Notes on a minibinder against a phage tail assembly protein

The target is a phage tail assembly protein, or possibly one domain of it. Its site is mostly helical, mixing hydrophobic side chains with polar and charged ones.

Target sequence: MELLQTEFSFTLPKGYVDEAGTLHKQGTMRLATAADEITPLRDSRVQQNPAYLTVILLSRVVTSLGGLGMITPRVIEELYTSDFAYLQELYNRINQNGTNSVHAKCPKCEQPFELELESPGE

Starting 86-residue minibinder: SNVEDQLRRVLRQTQQALRDFENAPDADSPEVKEYIELARDAIRLIRLVIRALERGELDGPAGQRFAYFFLIVMQRKLPLLLAKLQ

The predicted pose of the binder on its target:
Amino acid sequence: MELLQTEFSFTLPKGYVDEAGTLHKQGTMRLATAADEITPLRDSRVQQNPAYLTVILLSRVVTSLGGLGMITPRVIEELYTSDFAYLQELYNRINQNGTNSVHAKCPKCEQPFELELESPGE
Amino acid sequence: SNVEDQLRRVLRQTQQALRDFENAPDADSPEVKEYIELARDAIRLIRLVIRALERGELDGPAGQRFAYFFLIVMQRKLPLLLAKLQ
Repeated sequence: MELLQTEFSFTLPKGYVDEAGTLHKQGTMRLATAADEITPLRDSRVQQNPAYLTVILLSRVVTSLGGLGMITPRVIEELYTSDFAYLQELYNRINQNGTNSVHAKCPKCEQPFELELESPGE
Repeated sequence: SNVEDQLRRVLRQTQQALRDFENAPDADSPEVKEYIELARDAIRLIRLVIRALERGELDGPAGQRFAYFFLIVMQRKLPLLLAKLQ
């Protein structure tokens, strides 16, 4: 098996400020598993509002953010919109299937490479 | 839109998978019942997002990012359903 990068570091554009006033900008995101994408579909909040799917998925796969002890759905809900969009894009890039994906070749992958083979181009 | 068209294709494929599970010889088994529930949950969500797209409720940048994100997740789920149908 070749080297498989399963965890990717990131820096939030603005950062999350916790209740103590501490700024958290640097974190890690792991690859999603099938269970990560299936389990939230049963969540009543997702069933009532599909947009909550993103919140649940990100809270499962963000494995660290600064010194926070736990990454809950509420932490994701409280992100600035640019930080939320940033993480959403990172999730998409690192979890792309390989049929038309660009091969991401960066052992220290600060940002995933992106090839927009099926992006909505209108 | 292209995302809406792709979601409609995923919807039709998921609906066909549901029918195939319901008609399977072992449809009453716990394993197949789990896949039936999964397909039903996916169909409900896909319909909600398609309806939101039709109504223009997802026209802004955040809505479009969500719609694309949702499509990608649902597209990955479909092969899992098909693999279990044998």

The binder's second helix lies against target I38, L41, V46, Q47 and P50, while its third reaches target residues including E37, L57 and Y91. All structures and binding changes here come from a computational model, not from measurement. Each mutant is made from the incumbent, the best design so far, and mutated positions always belong to the binder.

The first mutant, Q to E at position 15 with R to N at position 44, scores level with the start, which remains the incumbent. Neither residue at 15 engages the target, and asparagine keeps arginine's hydrogen bond to target Q47 as the binder shifts.

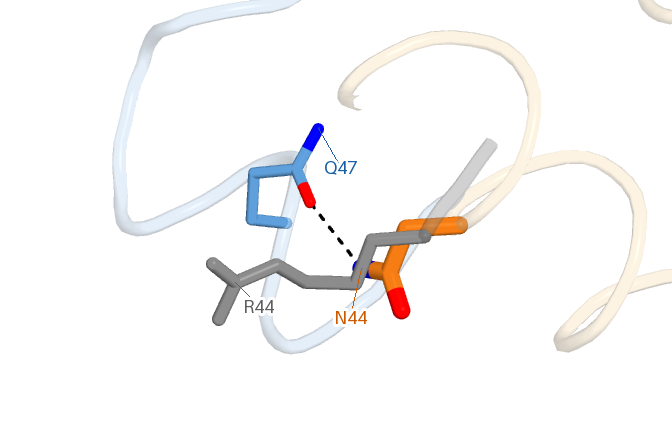
R to N at position 44 near target Q47, with the old side chain gray, the new one orange and the target blue. Each close-up shows one of several predicted models, with close polar atoms joined by dashes; the description keeps to bonds found in a majority of the models.

P to R at position 79 with L to F at position 80 is predicted to boost binding and becomes the incumbent. Leucine only grazes target A34 and I38, whereas the larger phenylalanine rests against I38, and binder R76 and K77 settle against target E37. Position 79 makes no steady contact, but removing proline may stabilize the helix, so either mutation could contribute.

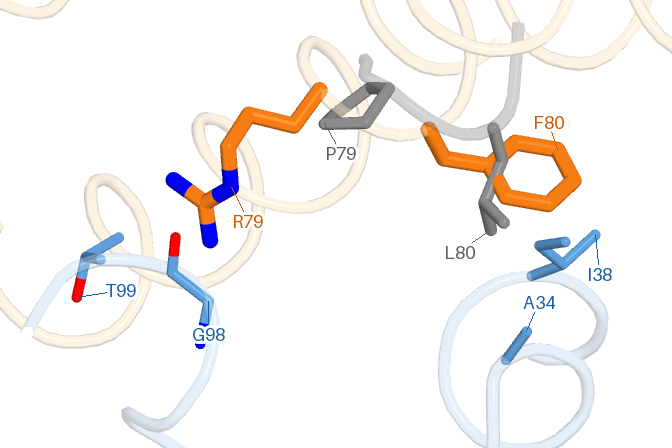
P to R at position 79 and L to F at position 80, with target A34 and I38.

R to Y at position 65 with Y to L at position 68 scores far below the incumbent. Position 65 keeps target A85 and adds E89, while position 68 loses target L117. Lost packing or the removal of positive charge near a glutamate may be responsible.

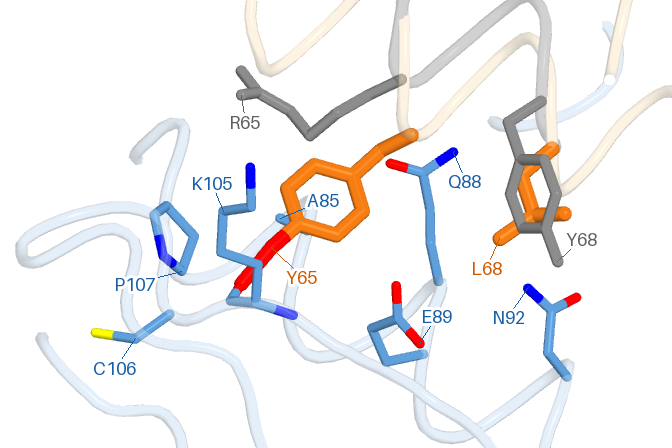
R to Y at position 65 and Y to L at position 68, with target A85, E89 and N92.

For E to R at position 37 with F to L at position 66, the predicted effect is strongly negative. The new arginine brings a like charge close to target R42, and leucine keeps target A51 but loses P50. Both repulsion and reduced hydrophobic coverage are plausible causes.

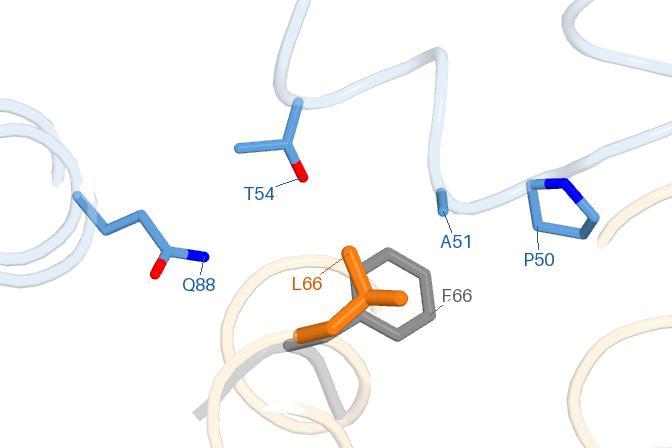
F to L at position 66, with target P50 and A51.

R to N at position 44 with Y to R at position 68 leaves predicted binding about the same. This time asparagine loses the hydrogen bond to target Q47, and position 68 leaves target L117, suggesting that neither contact is essential. The incumbent stays.

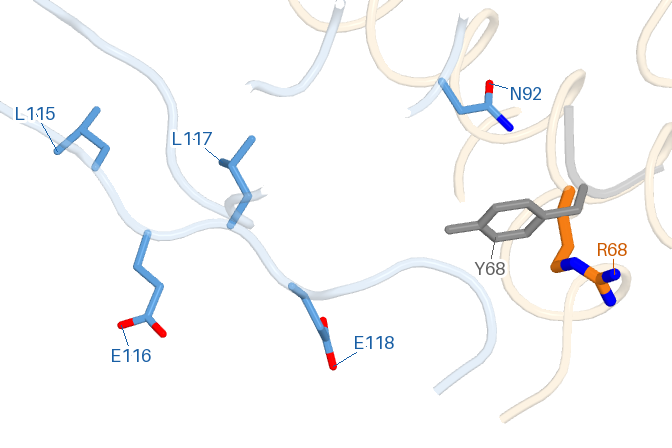
Y to R at position 68, with target N92 and L117.

L to Q at position 48 with I to N at position 72 scores above the incumbent and replaces it. Glutamine preserves leucine's contact with target P50, and its amide adds a hydrogen bond to the backbone of target Q47. Position 72 only brushes target N92 either way. The new bond is a likely explanation, though it is not tested alone.

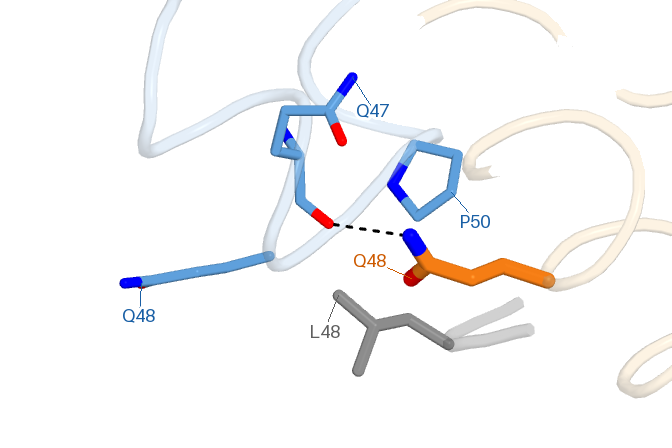
L to Q at position 48, with target Q47 and P50.

M to S at position 74 with Q to S at position 75 is predicted to diminish binding. Methionine's packing against target L41 disappears, as does glutamine's faint contact with target H103, and binder K77 loses its salt bridge to target E37. Serine is probably too small and polar to cover the target's leucine.

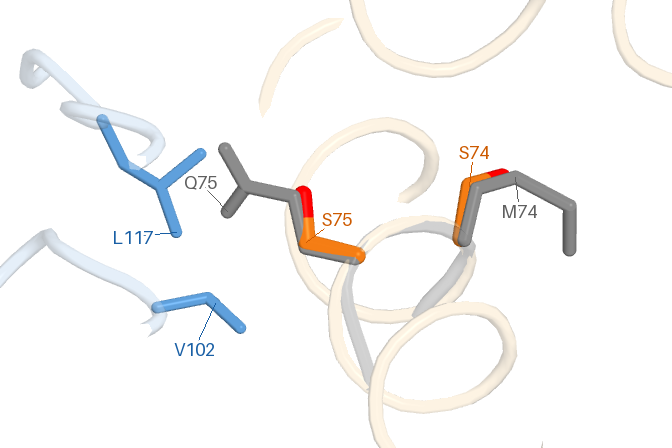
M to S at position 74 and Q to S at position 75, with target V102 and L117 and the old binder overlaid on the new pose.

The predicted effect of D to F at position 41 with Y to F at position 68 is neutral, and neither is kept. The ring at 41 lies against target L41, R42 and Q47, but the backbone hydrogen bond to Q47 goes, perhaps offsetting the added packing. Binder F68 merely skims target N92.

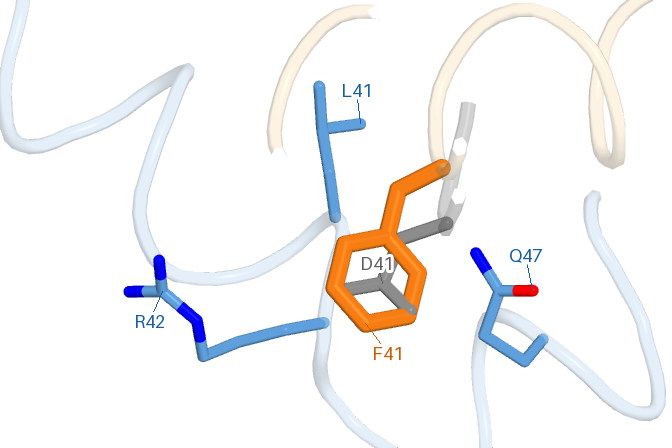
D to F at position 41, with target L41, R42 and Q47.

Q to D at position 6 with R to W at position 9 scores alongside the incumbent, which stays. Both lie in the first helix, where glutamine only grazes target K105 and F113, and neither new residue finds a steady partner.

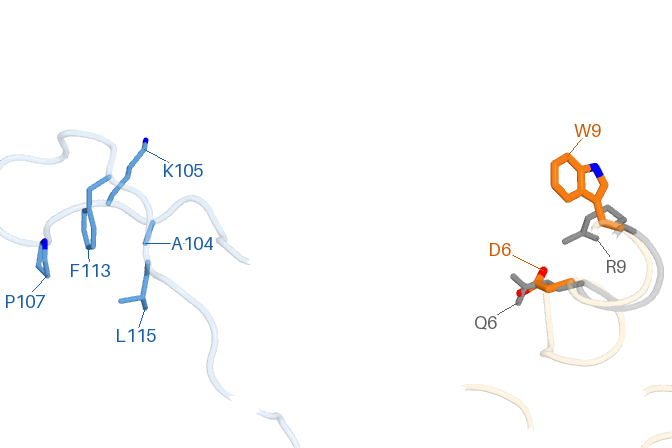
Q to D at position 6 and R to W at position 9, with target K105 and F113.

Y to R at position 68 with Q to A at position 75 makes little predicted difference and is set aside. In a shifted pose, arginine gains target E118 and P120, alanine meets target L117, and the first helix reaches target F113 and L115. The contacts do not explain why this broader interface brings no gain.

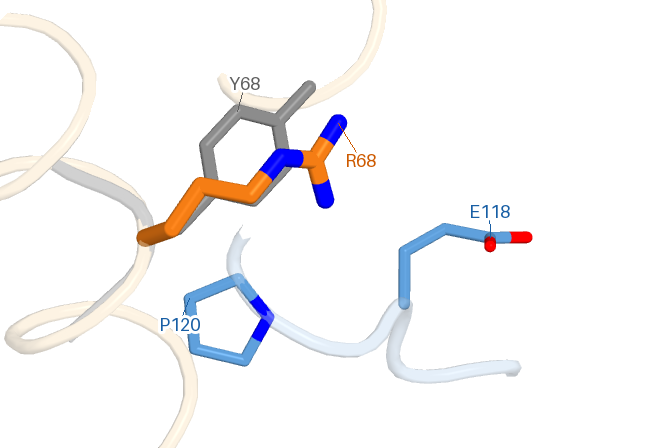
Y to R at position 68, with target E118 and P120 and the old binder overlaid on the new pose.

R to L at position 9 with L to K at position 45 is predicted to diminish binding sharply. The complex can no longer be modelled reliably, so the new contacts are unknown. In the incumbent, R9 has no steady partner, while L45 nestles among target L41, V46, Q47 and P50. Placing a charge in that largely hydrophobic patch is the likelier problem.

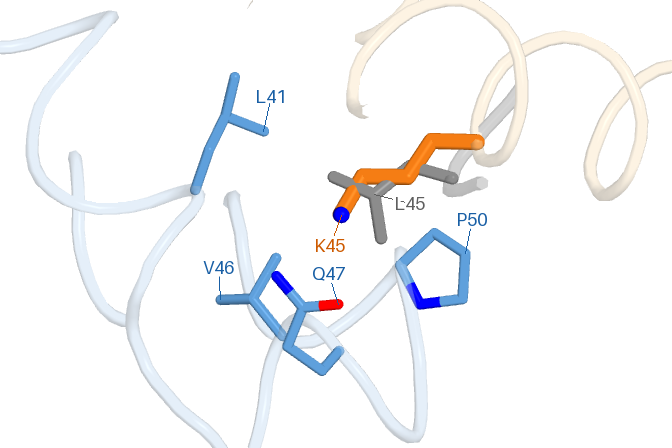
L to K at position 45, with target L41, V46, Q47 and P50.

L to W at position 45, alone, scores far below the incumbent. Tryptophan touches the same residues as leucine, but binder R44 and Q48 lose their hydrogen bonds to target Q47, and binder K77 no longer packs against target E37. Its bulk appears to disturb the surrounding fit.

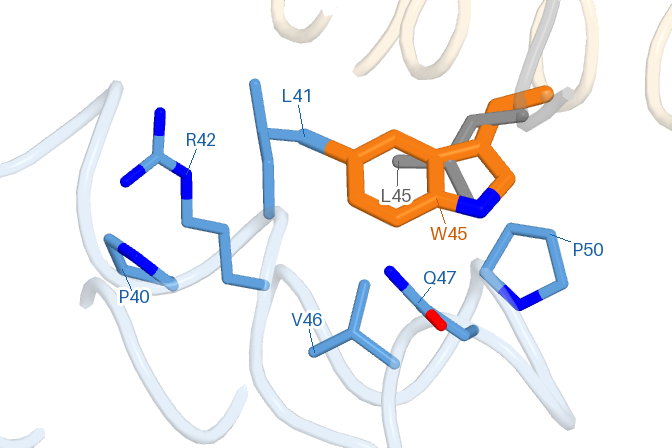
L to W at position 45, with target L41, V46, Q47 and P50.

Q to E at position 75 with F to L at position 80 scores about even with the incumbent and is not kept. Glutamate turns a faint contact with target H103 into a hydrogen bond, while leucine covers target A34 and I38 less well. The effects may cancel, or both may be small.

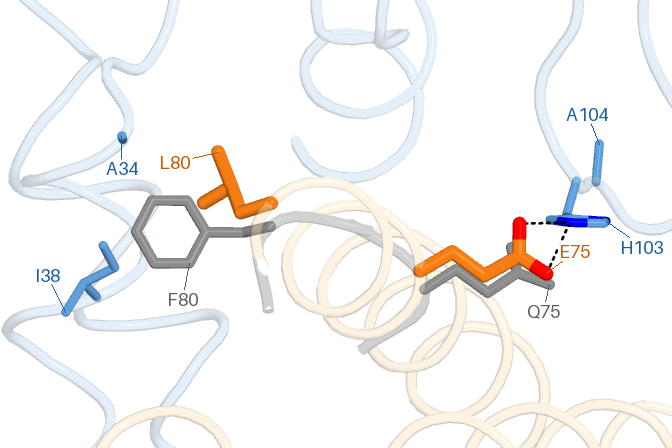
Q to E at position 75 and F to L at position 80, with target A34, I38 and H103.

For K to V at position 77, the predicted effect is positive, and this mutant becomes the incumbent. Valine gives up the salt bridge to target E37 but stays against target L41, and a shift brings binder D41 against target R42. A compact hydrophobic side chain may suit this spot beside leucine better than a long, charged one.

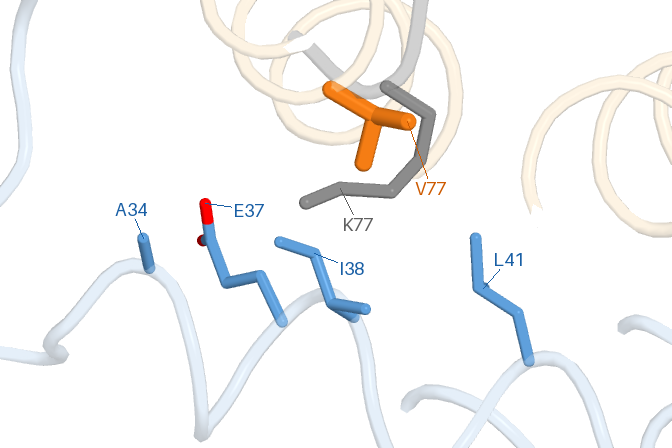
K to V at position 77, with target E37 and L41.

R to H at position 44 leaves predicted binding essentially unchanged, so arginine stays. Both side chains only brush target Q47, consistent with a peripheral role.

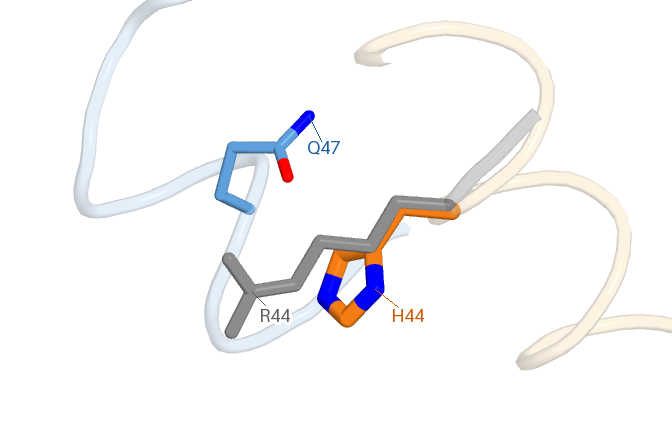
R to H at position 44, with target Q47.

L to N at position 45 with Q to L at position 48 scores below the incumbent. Asparagine scarcely reaches target L41, V46 and P50, and leucine at 48 keeps P50 but cannot hydrogen bond to the target Q47 backbone. Binder D41 gains a salt bridge to target R42 while losing its hold on target L41 and Q47. The new charge pair apparently cannot cover these losses.

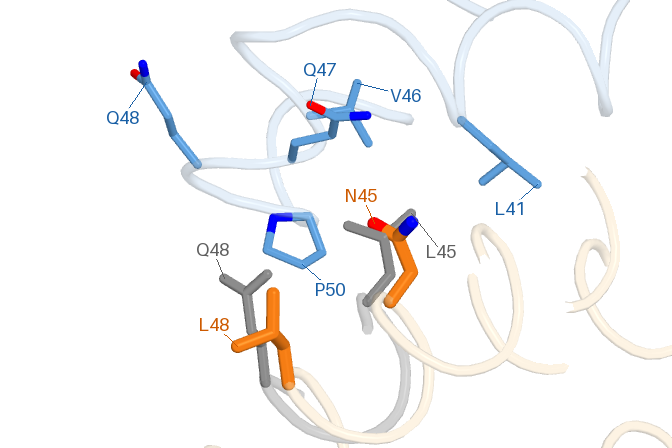
L to N at position 45 and Q to L at position 48, with target L41, V46, Q47 and P50.

N to S at position 2 with D to E at position 41 has a neutral predicted effect, and the incumbent stands. Position 2 remains without steady contact. Glutamate reproduces aspartate's packing against target L41 and R42 and its backbone hydrogen bond to target Q47.

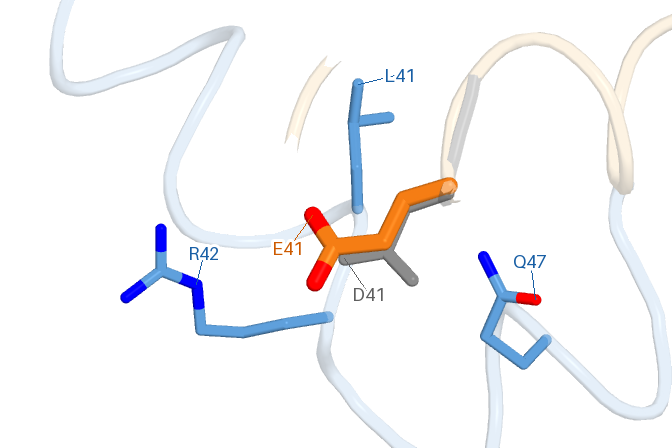
D to E at position 41, with target L41, R42 and Q47.

Y to W at position 68 with Q to E at position 86 scores level with the incumbent and is dropped. Tryptophan loses a glancing contact with target N92, and binder R76 stops packing against target N95, at no evident cost. Position 86, at the chain's end, stays free of the target.

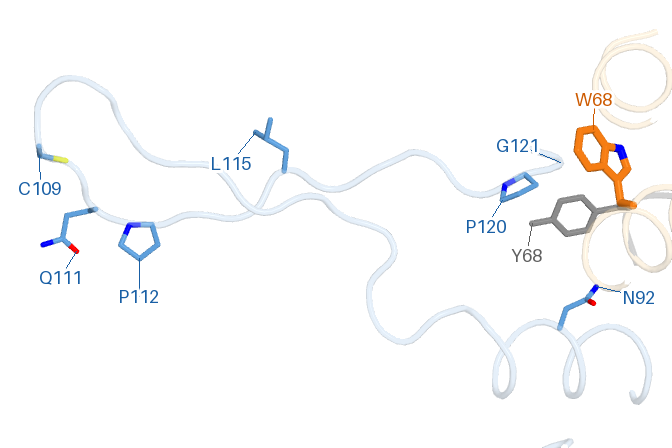
Y to W at position 68, with target N92, L115 and P120.

Q to N at position 6 with Y to Q at position 68 is predicted neither to boost nor to diminish binding. Neither new amide holds a target contact, and only tyrosine's light touch on target N92 is lost. The tolerance of position 68 suggests that losing binder R65 drove the earlier drop when both changed, although no mutant isolates it.

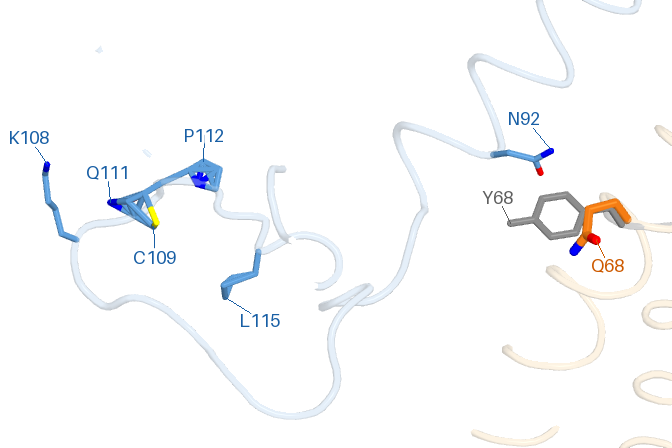
Y to Q at position 68, with target N92 and L115.

The best design is the incumbent carrying Q48, N72, V77, R79 and F80. It scores far above the start, with a confidently predicted interface.

Final sequence: SNVEDQLRRVLRQTQQALRDFENAPDADSPEVKEYIELARDAIRLIRQVIRALERGELDGPAGQRFAYFFLNVMQRVLRFLLAKLQ

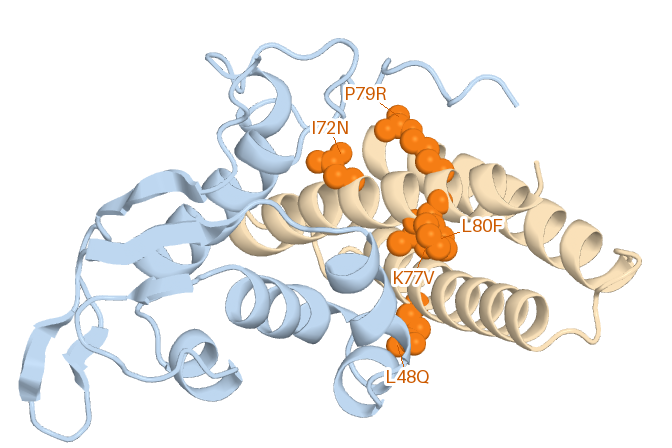
The final complex, with the target pale blue, the binder pale orange and side chains that differ from the start as orange spheres.

The predictions favor a closely fitted hydrophobic face on the binder's second and third helices. Position 45 needs a medium-sized nonpolar side chain, with leucine the best tried against target L41, V46 and P50. Binder M74 and compact V77 also cover target L41. Aromatic F66 lies over target P50 and A51, and F80 over target A34 and I38, though their individual contributions are uncertain. Binder L38, V49, F69, F70 and V73 complete this face but are untested.

Around it, the favored design places polar groups beside specific partners: binder Q48 bonds to the target Q47 backbone, and binder R76 to target E37 and the N95 backbone. Arginine at 65 seems worth keeping, while positions 41, 44 and 68 and the sampled first-helix positions tolerate change. The predictions argue against bulk at 45 and, from paired mutations, against charge or polarity there, smaller side chains at 66 and 74, and positive charge facing target R42.